Antibody Fv design against a DUF1330 domain-containing protein

The target was a DUF1330 domain-containing protein from Reichenbachiella sp.

Target sequence: MEKVILVVLATINPLEKEAANHYMTQANEMFKSVGAKPLYKYPLEKQFIGKLNIQMTAAIEFPNQKSFDAVFESEAYQQLIPDREKGFSFLNAYISKPAAK

Starting Fv, with heavy (HC) and light (LC) chains each numbered sequentially: VH: DVQLQESGPSLVKPSQTLSLTCSVTGDSVTRRAWSWIRKFPGNRLEYMGYVSSSGRTNYNPSLKSRISITRDTSKNQYYLDLNSVTTEDTATYYCANRGGKYWGQGTLVTVSA VL: DIVLTQSPATLSVTPGNSVSLSCRASQSVYSFLHWYQQKSHESPRLLIKFASTLESGIPSRFSGSGSGTDFTLSINSVETEDFGMYFCQQLTPLTVTFGGGTKLEIK

The predicted pose of the binder on its target:
């Protein structure tokens, strides 16, 4: 089965740090429960090229599409959506696949 | 007001396929994951599997060769098919959402010659 | 396979006293554990979701605690309507299993 890569670009809402932290903590538990693992997580110190102001980037590797769907369709994840919306002033997530070797 | 109702036969012969329907009202069958659970004599519960909001299925490994869960979005129903039943499949069968808030009333299915 | 072991199998209590029911998982289920009550001839009733969140409409005398492998359902001041079967359920995203149950009965 082909692995699934989730790529996240985000900026935390500084007025809602508790919501952001709750979302990240609980989401990471769900990721771990299906065997997903972080590939990277970086703070972005300053913008070099472009106009979009993003403060962090991360990628998570899921073992397969089934494990990805199990997390994001779960009732546990649905409960986190309010904290995601409140805790991040910007969040985009992209579905990708492993780089060709 | 989400409501679930099981329907189907109460008696099935060994080696046949047990087929049950769950009718869902007050919510869309595409909005949640929907599951089948059974309770054996002696009060043991077994999770059989679910169909997700996207239509993907996940089955208890002990049943995976015999079980099929499908849905019909136009009728707002989902279904259980359990092949090659034996008397050990005698149980009360429940439909429920995966989160466990909404349950049907349960239907007793007896497998007997 | 994640096995849930509930103890004790039967718990006798005088109404008005408090009790605790145990559920132990063979491997971590994080916080993904629900508690249900089932009375004779009824469907299971969700009491506690995600280890510690009280379901809407459930009396506050019920509470849940624990994470990882060790979970507890507590009933403060048991009422006569509380007698019946109690089940834990783990629902990590990929698998779902139930414990064997604890029967709560009048002493």
């Amino acid at each position: 089965m082909e692995k699934v890569i989730l790529v996240v670009l985000a900026t935390i809402n500084p007025l809602e740090k508790e919501a952001a932290n709750h979302y990240m903590t609980q989401a990471n538990e769900m990721f771990k429960s299906v065997g997903a693992k972080p590939l990277y997580k970086y703070p972005l110190e300053k913008q070099f090229i472009g106009k979009l102001n993003i403060q962090m980037t991360a990628a998570i590797e899921f073992p397969n599409q089934k494990s990805f769907d199990a997390v994001f369709e779960s009732e546990a994840y649905q409960q986190l959506i309010p904290d995601r919306e409140k805790g991040f002033s910007f969040l985009n997530a992209y579905i990708s696949k492993p780089a060709a070797k | 007001d989400v409501q679930l109702q099981e329907s189907g036969p109460s008696l099935v012969k060994p080696s046949q396929t047990l087929s049950l329907t769950c009718s869902v009202t007050g919510d869309s069958v595409t909005r949640r994951a929907w599951s089948w659970i059974r309770k054996f004599p002696g009060n043991r519960l077994e999770y059989m599997g679910y169909v997700s909001s996207s239509g993907r299925t996940n089955y208890n490994p002990s049943l995976k060769s015999r079980i099929s869960i499908t849905r019909d979005t136009s009728k707002n129903q989902y279904y259980l098919d359990l092949n090659s039943v034996t008397t050990e499949d005698t149980a009360t069968y429940y439909c429920a959402n995966r989160g466990g808030k909404y349950w049907g009333q349960g239907t007793l299915v007896t497998v007997s010659a | 396979d994640i096995v849930l072991t509930q103890s004790p199998a039967t718990l006798s209590v005088t109404p008005g006293n408090s009790v605790s029911l145990s559920c132990r998982a063979s491997q971590s289920v994080y916080s993904f554990l629900h508690w249900y009550q089932q009375k004779s001839h009824e469907s299971p009733r969700l009491l506690i979701k995600f280890a510690s969140t009280l379901e809407s409409g459930i009396p506050s005398r019920f509470s849940g605690s624990g994470s990882g492998t060790d979970f507890t359902l507590s009933i403060n001041s048991v009422e006569t309507e509380d007698f019946g079967m109690y089940f834990c359920q783990q629902l990590t995203p990929l698998t779902v299993t139930f414990g064997g149950g604890t029967k709560l009965e009048i002493k």

Every structure and binding outcome here is a prediction, with no affinity measurement behind it.

1. The first candidate combined HC Ser52→Asn with LC Lys49→Asn. The CDR-H2 serine had hydrogen-bonded to target Glu73, while the framework lysine had grazed target Gln79. The pair ranked lower than the starting design, which remained the reference. No reliable pose emerged to show which change was responsible.

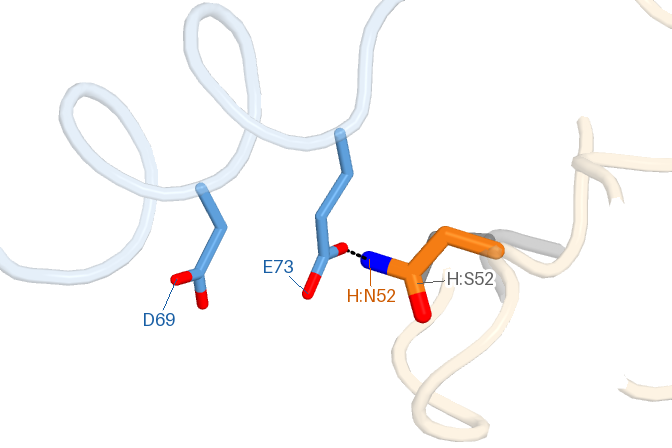
HC Ser52→Asn near target Asp69 and Glu73, with the old side chain gray, the new one orange and target residues blue. Only one of the repeated predictions is pictured each time, with dashes for its possible hydrogen bonds; some don't hold up in repeat predictions, and the text doesn't count them.

2. HC Ser52→Gly came with LC Tyr30→Gly, replacing the serine at target Glu73 and a CDR-L1 ring that lay against target Glu29, Lys32 and Ser33. Together they were predicted to be harmful. The binding mode was uncertain, but removing two contacting side chains probably cost packing and loosened the loops.

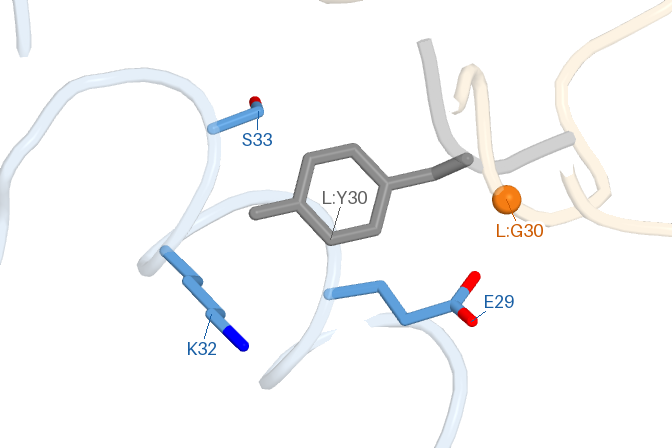
LC Tyr30→Gly with target Glu29, Lys32 and Ser33.

3. Next were HC Arg32→Gly and LC Ser31→Asn. The CDR-H1 arginine had formed a salt bridge with target Glu75, and the CDR-L1 serine had lightly touched target Gln26 and Glu29. This candidate was inferior by the score and could not be placed with confidence. Losing the salt bridge may have mattered in this pose, though neither change was tested alone.

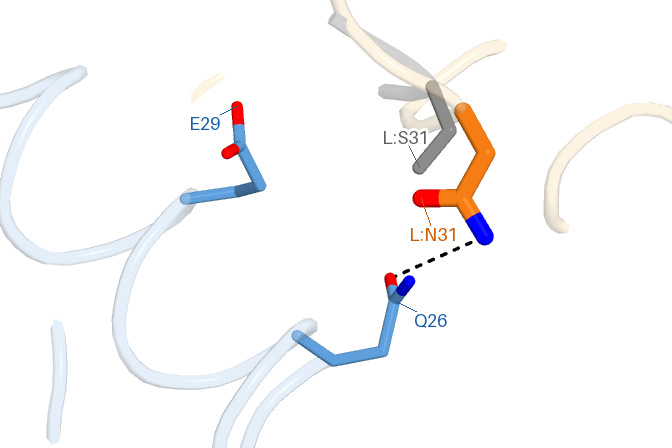
LC Ser31→Asn beside target Gln26 and Glu29.

4. LC Phe50→Trp was paired with LC Pro93→Val. The CDR-L2 phenylalanine had rested on target Ala76 and Gln79, and the CDR-L3 proline on target Val34, Ala70 and Val71. The result was expected to be a weaker binder. No dependable pose was found; the larger ring may have crowded the target, or the loop may have needed proline's rigidity.

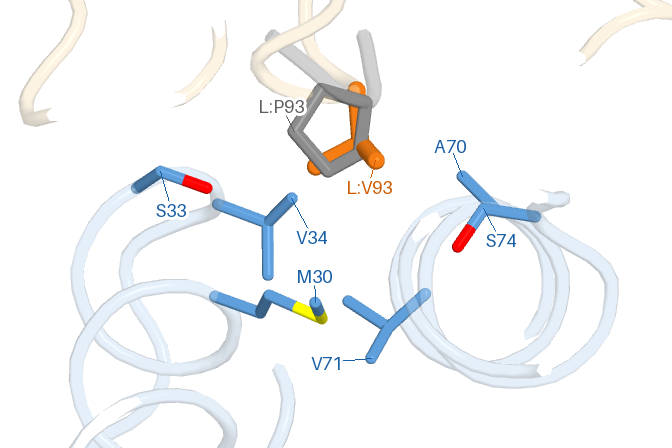
LC Pro93→Val among target Met30, Val34, Ala70 and Val71.

5. HC Thr57→Glu altered a CDR-H2 position without a persistent contact, and LC Tyr30→Phe removed the hydroxyl from the ring at target Glu29, Lys32 and Ser33. The changes were predicted to be harmless but were not kept. The glutamate found no steady partner, and phenylalanine preserved all three contacts, suggesting that the ring mattered more than its hydroxyl.

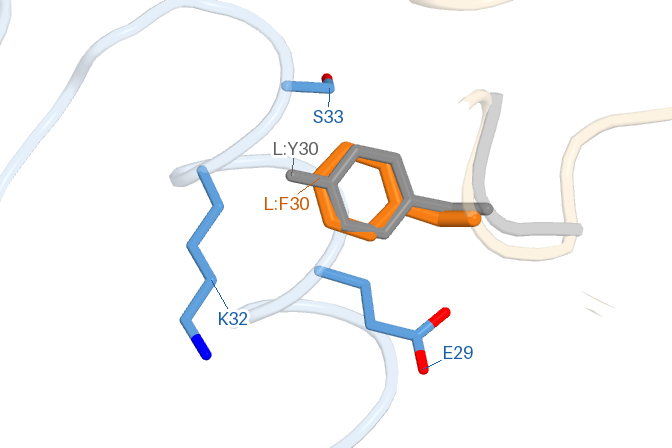
LC Tyr30→Phe with target Glu29, Lys32 and Ser33.

6. LC Tyr30→Phe was tried again on the same target helix, now with HC Ser52→Thr at the hydrogen bond to target Glu73. The candidate ranked about level with the reference, which stayed in place. The phenylalanine packed against target Glu29 and Ser33. The threonine only brushed target Glu73, but HC Arg56 gained a salt bridge to that glutamate, perhaps offsetting the lost bond.

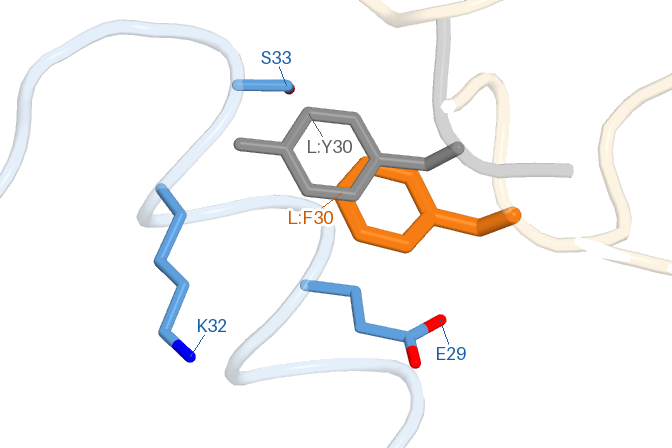
LC Tyr30→Phe near target Glu29, Lys32 and Ser33.

7. HC Ser52→Asn, facing target Glu73, was combined with HC Asn97→His in CDR-H3, where the asparagine had scarcely reached target Glu75. This candidate ranked higher and became the reference. HC Asn52 kept the hydrogen bond and packing with target Glu73, as an amide can with a carboxylate, and HC Arg56 added its salt bridge there. HC His97 remained marginal. Since that bridge had brought no net gain in candidate 6, the contacts did not fully explain the improvement.

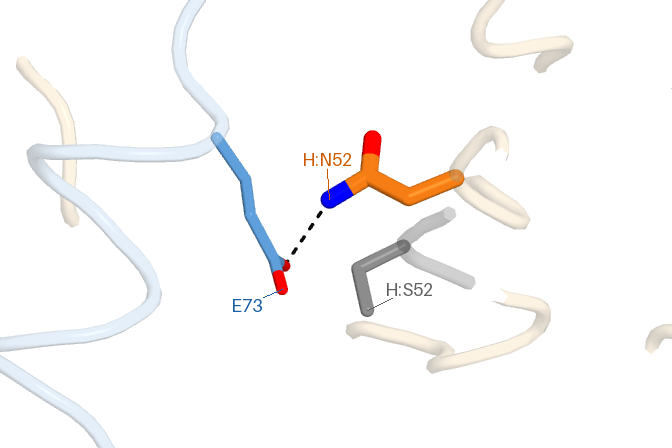
HC Ser52→Asn beside target Glu73.

8. LC Ser31→Asn and LC Lys49→Asn were made on the new reference. Both old residues had only glancing contacts, the serine with target Gln26 and Glu29 and the lysine with target Gln79. The combination was far inferior by the score. It gave no trustworthy pose, and such faint contacts did not account for the drop. LC Asn31 had now appeared in two losing candidates, though never alone.

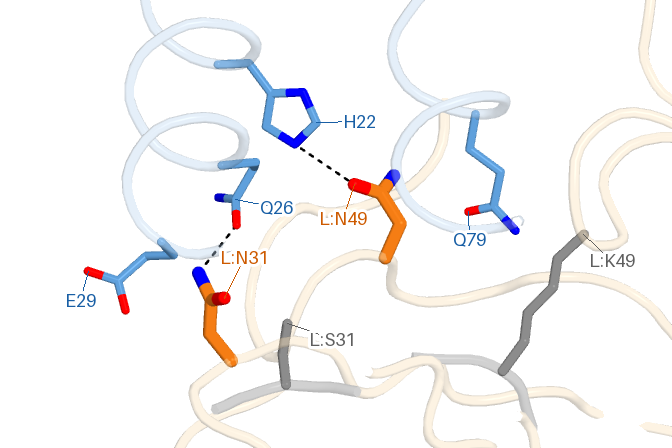
LC Ser31→Asn and LC Lys49→Asn with target His22, Gln26, Glu29 and Gln79.

9. HC Arg98→Lys accompanied LC Tyr30→Val. The CDR-H3 arginine had hydrogen-bonded to the backbone of target Glu73 and leaned on target Glu75; the tyrosine had covered target Glu29 and Ser33. A much weaker binder was expected from this pair, and its pose was unresolved. Lysine keeps the charge without arginine's hydrogen-bonding geometry, and valine lacks a ring's reach, so either could have contributed.

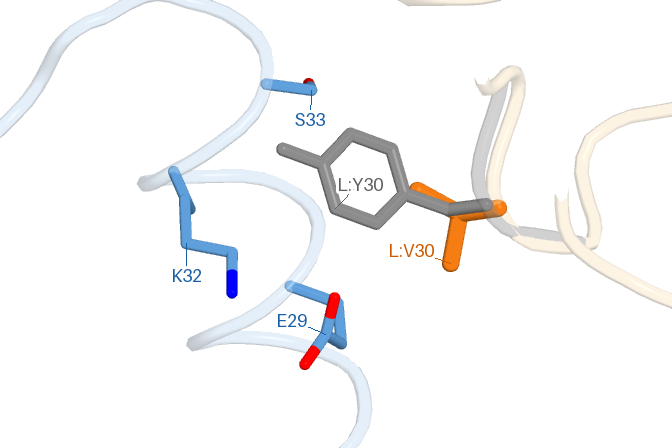
LC Tyr30→Val with target Glu29, Lys32 and Ser33.

10. HC His97→Ser and HC Gly99→Arg changed two CDR-H3 residues that had just reached target Glu75. The candidate ranked far lower. Although arginine might seem suited to a nearby glutamate, no convincing complex was modelled. Its bulk may have distorted the loop, or the histidine may have supported the loop's shape.

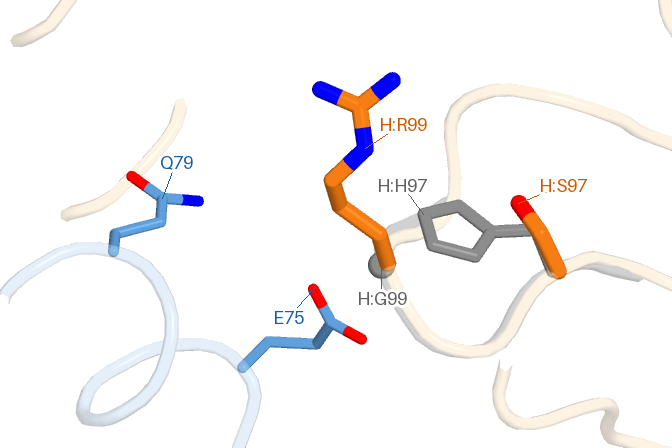
HC Gly99→Arg and HC His97→Ser laid onto the reference pose, near target Glu75 and Gln79.

11. LC Phe32→Leu and LC Phe50→Ile exchanged two rings for aliphatic side chains. The first, in CDR-L1, had contacted target Met30 and Ala76, and the second target Glu75, Ala76 and Gln79. The exchange was predicted to be very harmful. No pose was reliable, but the smaller, branched side chains plausibly fitted the helical surface less well.

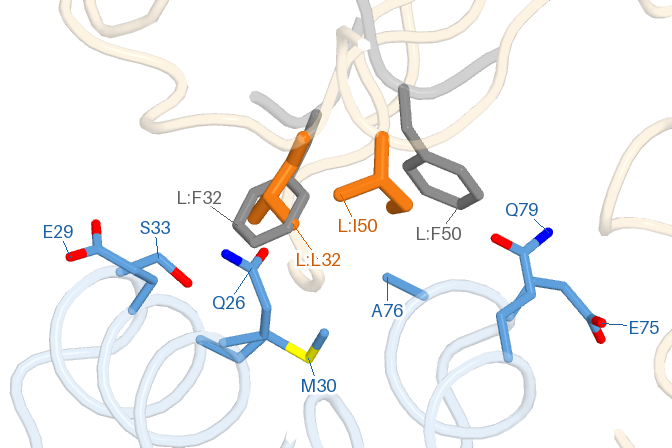
LC Phe32→Leu and LC Phe50→Ile with target Met30, Glu75, Ala76 and Gln79.

12. LC Phe32→Met replaced the ring on target Met30 and Ala76, while LC Lys49→Asn replaced the lysine skimming target Gln79. Far superior by the score, this candidate became the reference. The pose shifted, with LC Met32 against target Met30 and LC Asn49 hydrogen-bonded to target His22. HC Arg32 now packed against target Pro82 and formed a salt bridge with target Glu85, and HC Ala33 met target Gln78. HC Asn52 left target Glu73, and HC Arg56 lost its packing on target Asp69. Since LC Asn49 had also been in losing candidates 1 and 8, flexible methionine may have allowed a pose in which the asparagine became useful.

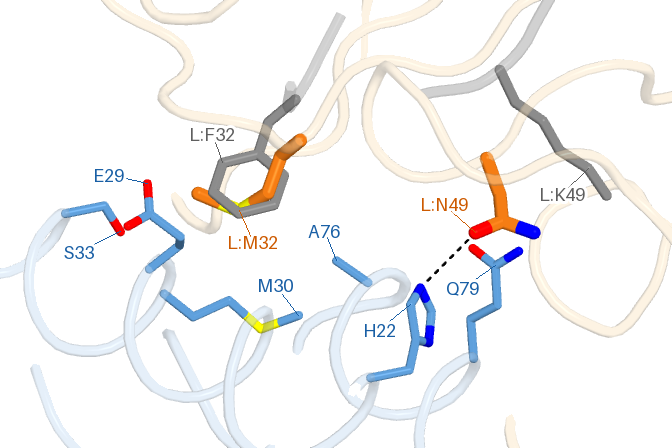
LC Phe32→Met and LC Lys49→Asn with target His22, Met30, Ala76 and Gln79.

13. HC Gly99→Glu was joined by LC Phe50→Tyr. The glycine had grazed target Glu75 and Gln79, while the phenylalanine had nestled among target His22, Gln26, Met30, Ala76 and Leu80. The pair ranked far lower. The pose moved again, returning HC Arg32 to target Glu75 and HC Asn52 to target Glu73. HC Glu99 sat near the like charge of target Glu75, and LC Tyr50 hardly touched target Ala76. Charge repulsion and a hydroxyl in a largely nonpolar site were both plausible causes.

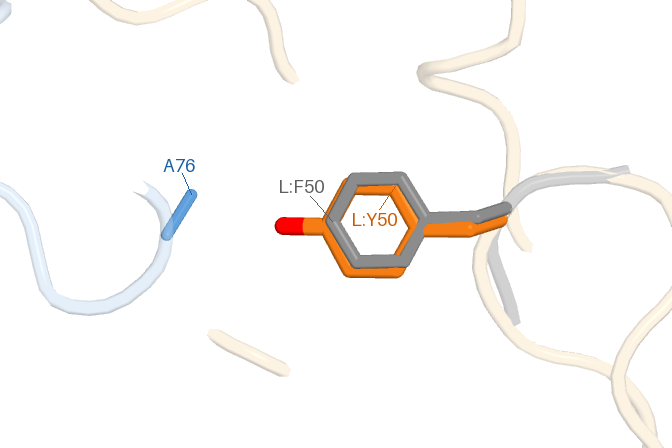
LC Phe50→Tyr near target Ala76, with the reference laid onto the new pose.

14. HC Arg32→Gly removed the side chain engaging target Pro82 and Glu85, and LC Thr95→Ser trimmed a CDR-L3 residue with no lasting contact. The changes were predicted to be helpful, and both were carried forward. HC Gly32 only brushed target Gln78 and LC Ser95 had no steady partner. Elsewhere, LC Met32 gained packing on target Ala76 and LC Leu91 on target Glu75, while LC His34 lost its packing on target Gln79. The contacts offered no clear explanation, though the arginine may have been more dispensable here than in the pose from which candidate 3 was made.

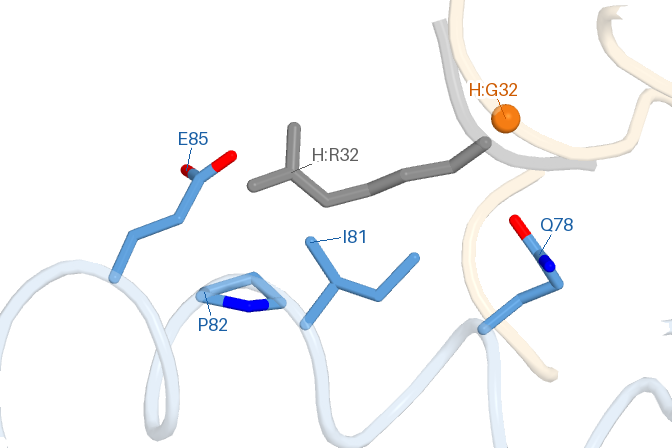
HC Arg32→Gly with target Gln78, Ile81, Pro82 and Glu85.

15. LC Ser31→Thr was paired with LC Leu91→Asn. The serine had hydrogen-bonded to target Gln26, and the CDR-L3 leucine had lain against target Glu75 and Ala76. The candidate was expected to be a stronger binder and became the reference. LC Thr31 kept the bond and added packing on target Glu29. LC Asn91 hydrogen-bonded to target Glu75 and the backbone of target Ala76, probably suiting that polar spot better than leucine. HC Ala33, Tyr50 and Asn52 gained contacts along target residues 73 to 75, while LC Met32 and Phe50 lost theirs with target Ala76. The gain could not be assigned to one change.

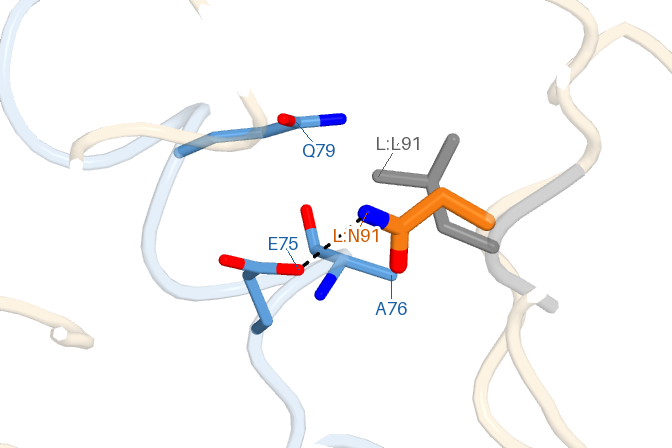
LC Leu91→Asn with target Glu75, Ala76 and Gln79.

Candidate 15 was the best overall, ranking far higher than the start with a confidently predicted interface. It carried HC Arg32→Gly, Ser52→Asn and Asn97→His, and LC Ser31→Thr, Phe32→Met, Lys49→Asn, Leu91→Asn and Thr95→Ser.

Final sequence: VH: DVQLQESGPSLVKPSQTLSLTCSVTGDSVTRGAWSWIRKFPGNRLEYMGYVNSSGRTNYNPSLKSRISITRDTSKNQYYLDLNSVTTEDTATYYCAHRGGKYWGQGTLVTVSA VL: DIVLTQSPATLSVTPGNSVSLSCRASQSVYTMLHWYQQKSHESPRLLINFASTLESGIPSRFSGSGSGTDFTLSINSVETEDFGMYFCQQNTPLSVTFGGGTKLEIK

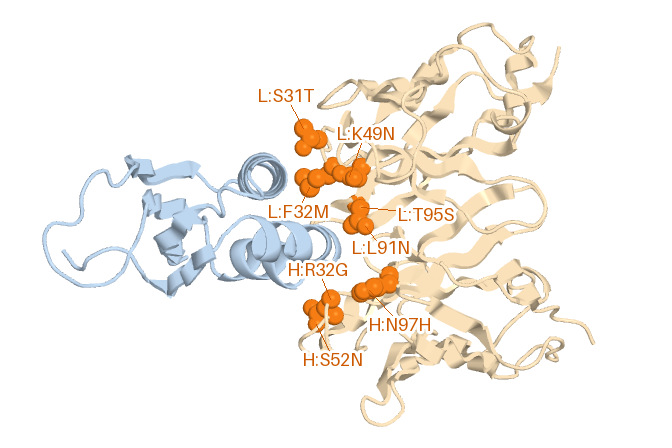
The final complex, with the target pale blue, the binder pale orange and side chains that differ from the start as orange spheres.

The predictions favored nonpolar packing around target Met30: flexible methionine at LC 32, phenylalanine at LC 50, and proline at LC 93, which also covered target Val34, Ala70 and Val71. An aromatic ring suited LC 30, beside target Lys32 and Ser33. Around these, they favored neutral hydrogen-bonding side chains: LC Asn49 and Thr53 for target His22, LC Thr31 for target Gln26, and LC Asn91 with HC Ser35 and Tyr47 for target Glu75. HC Tyr50 and Asn52 held the backbone of target Glu73, while HC Arg56 and Arg31 paired with target Glu73 and Glu85, respectively.

The disfavored choices, all seen only in paired changes, included small residues at LC 30, asparagine at LC 31, leucine at LC 32, tryptophan, isoleucine or tyrosine at LC 50, valine at LC 93, lysine at HC 98, and a long side chain of either charge at HC 99. HC Gly32, HC Asn52 and LC Asn49 each appeared in both higher- and lower-ranked candidates, so their predicted value was best judged together with the pose and the accompanying changes.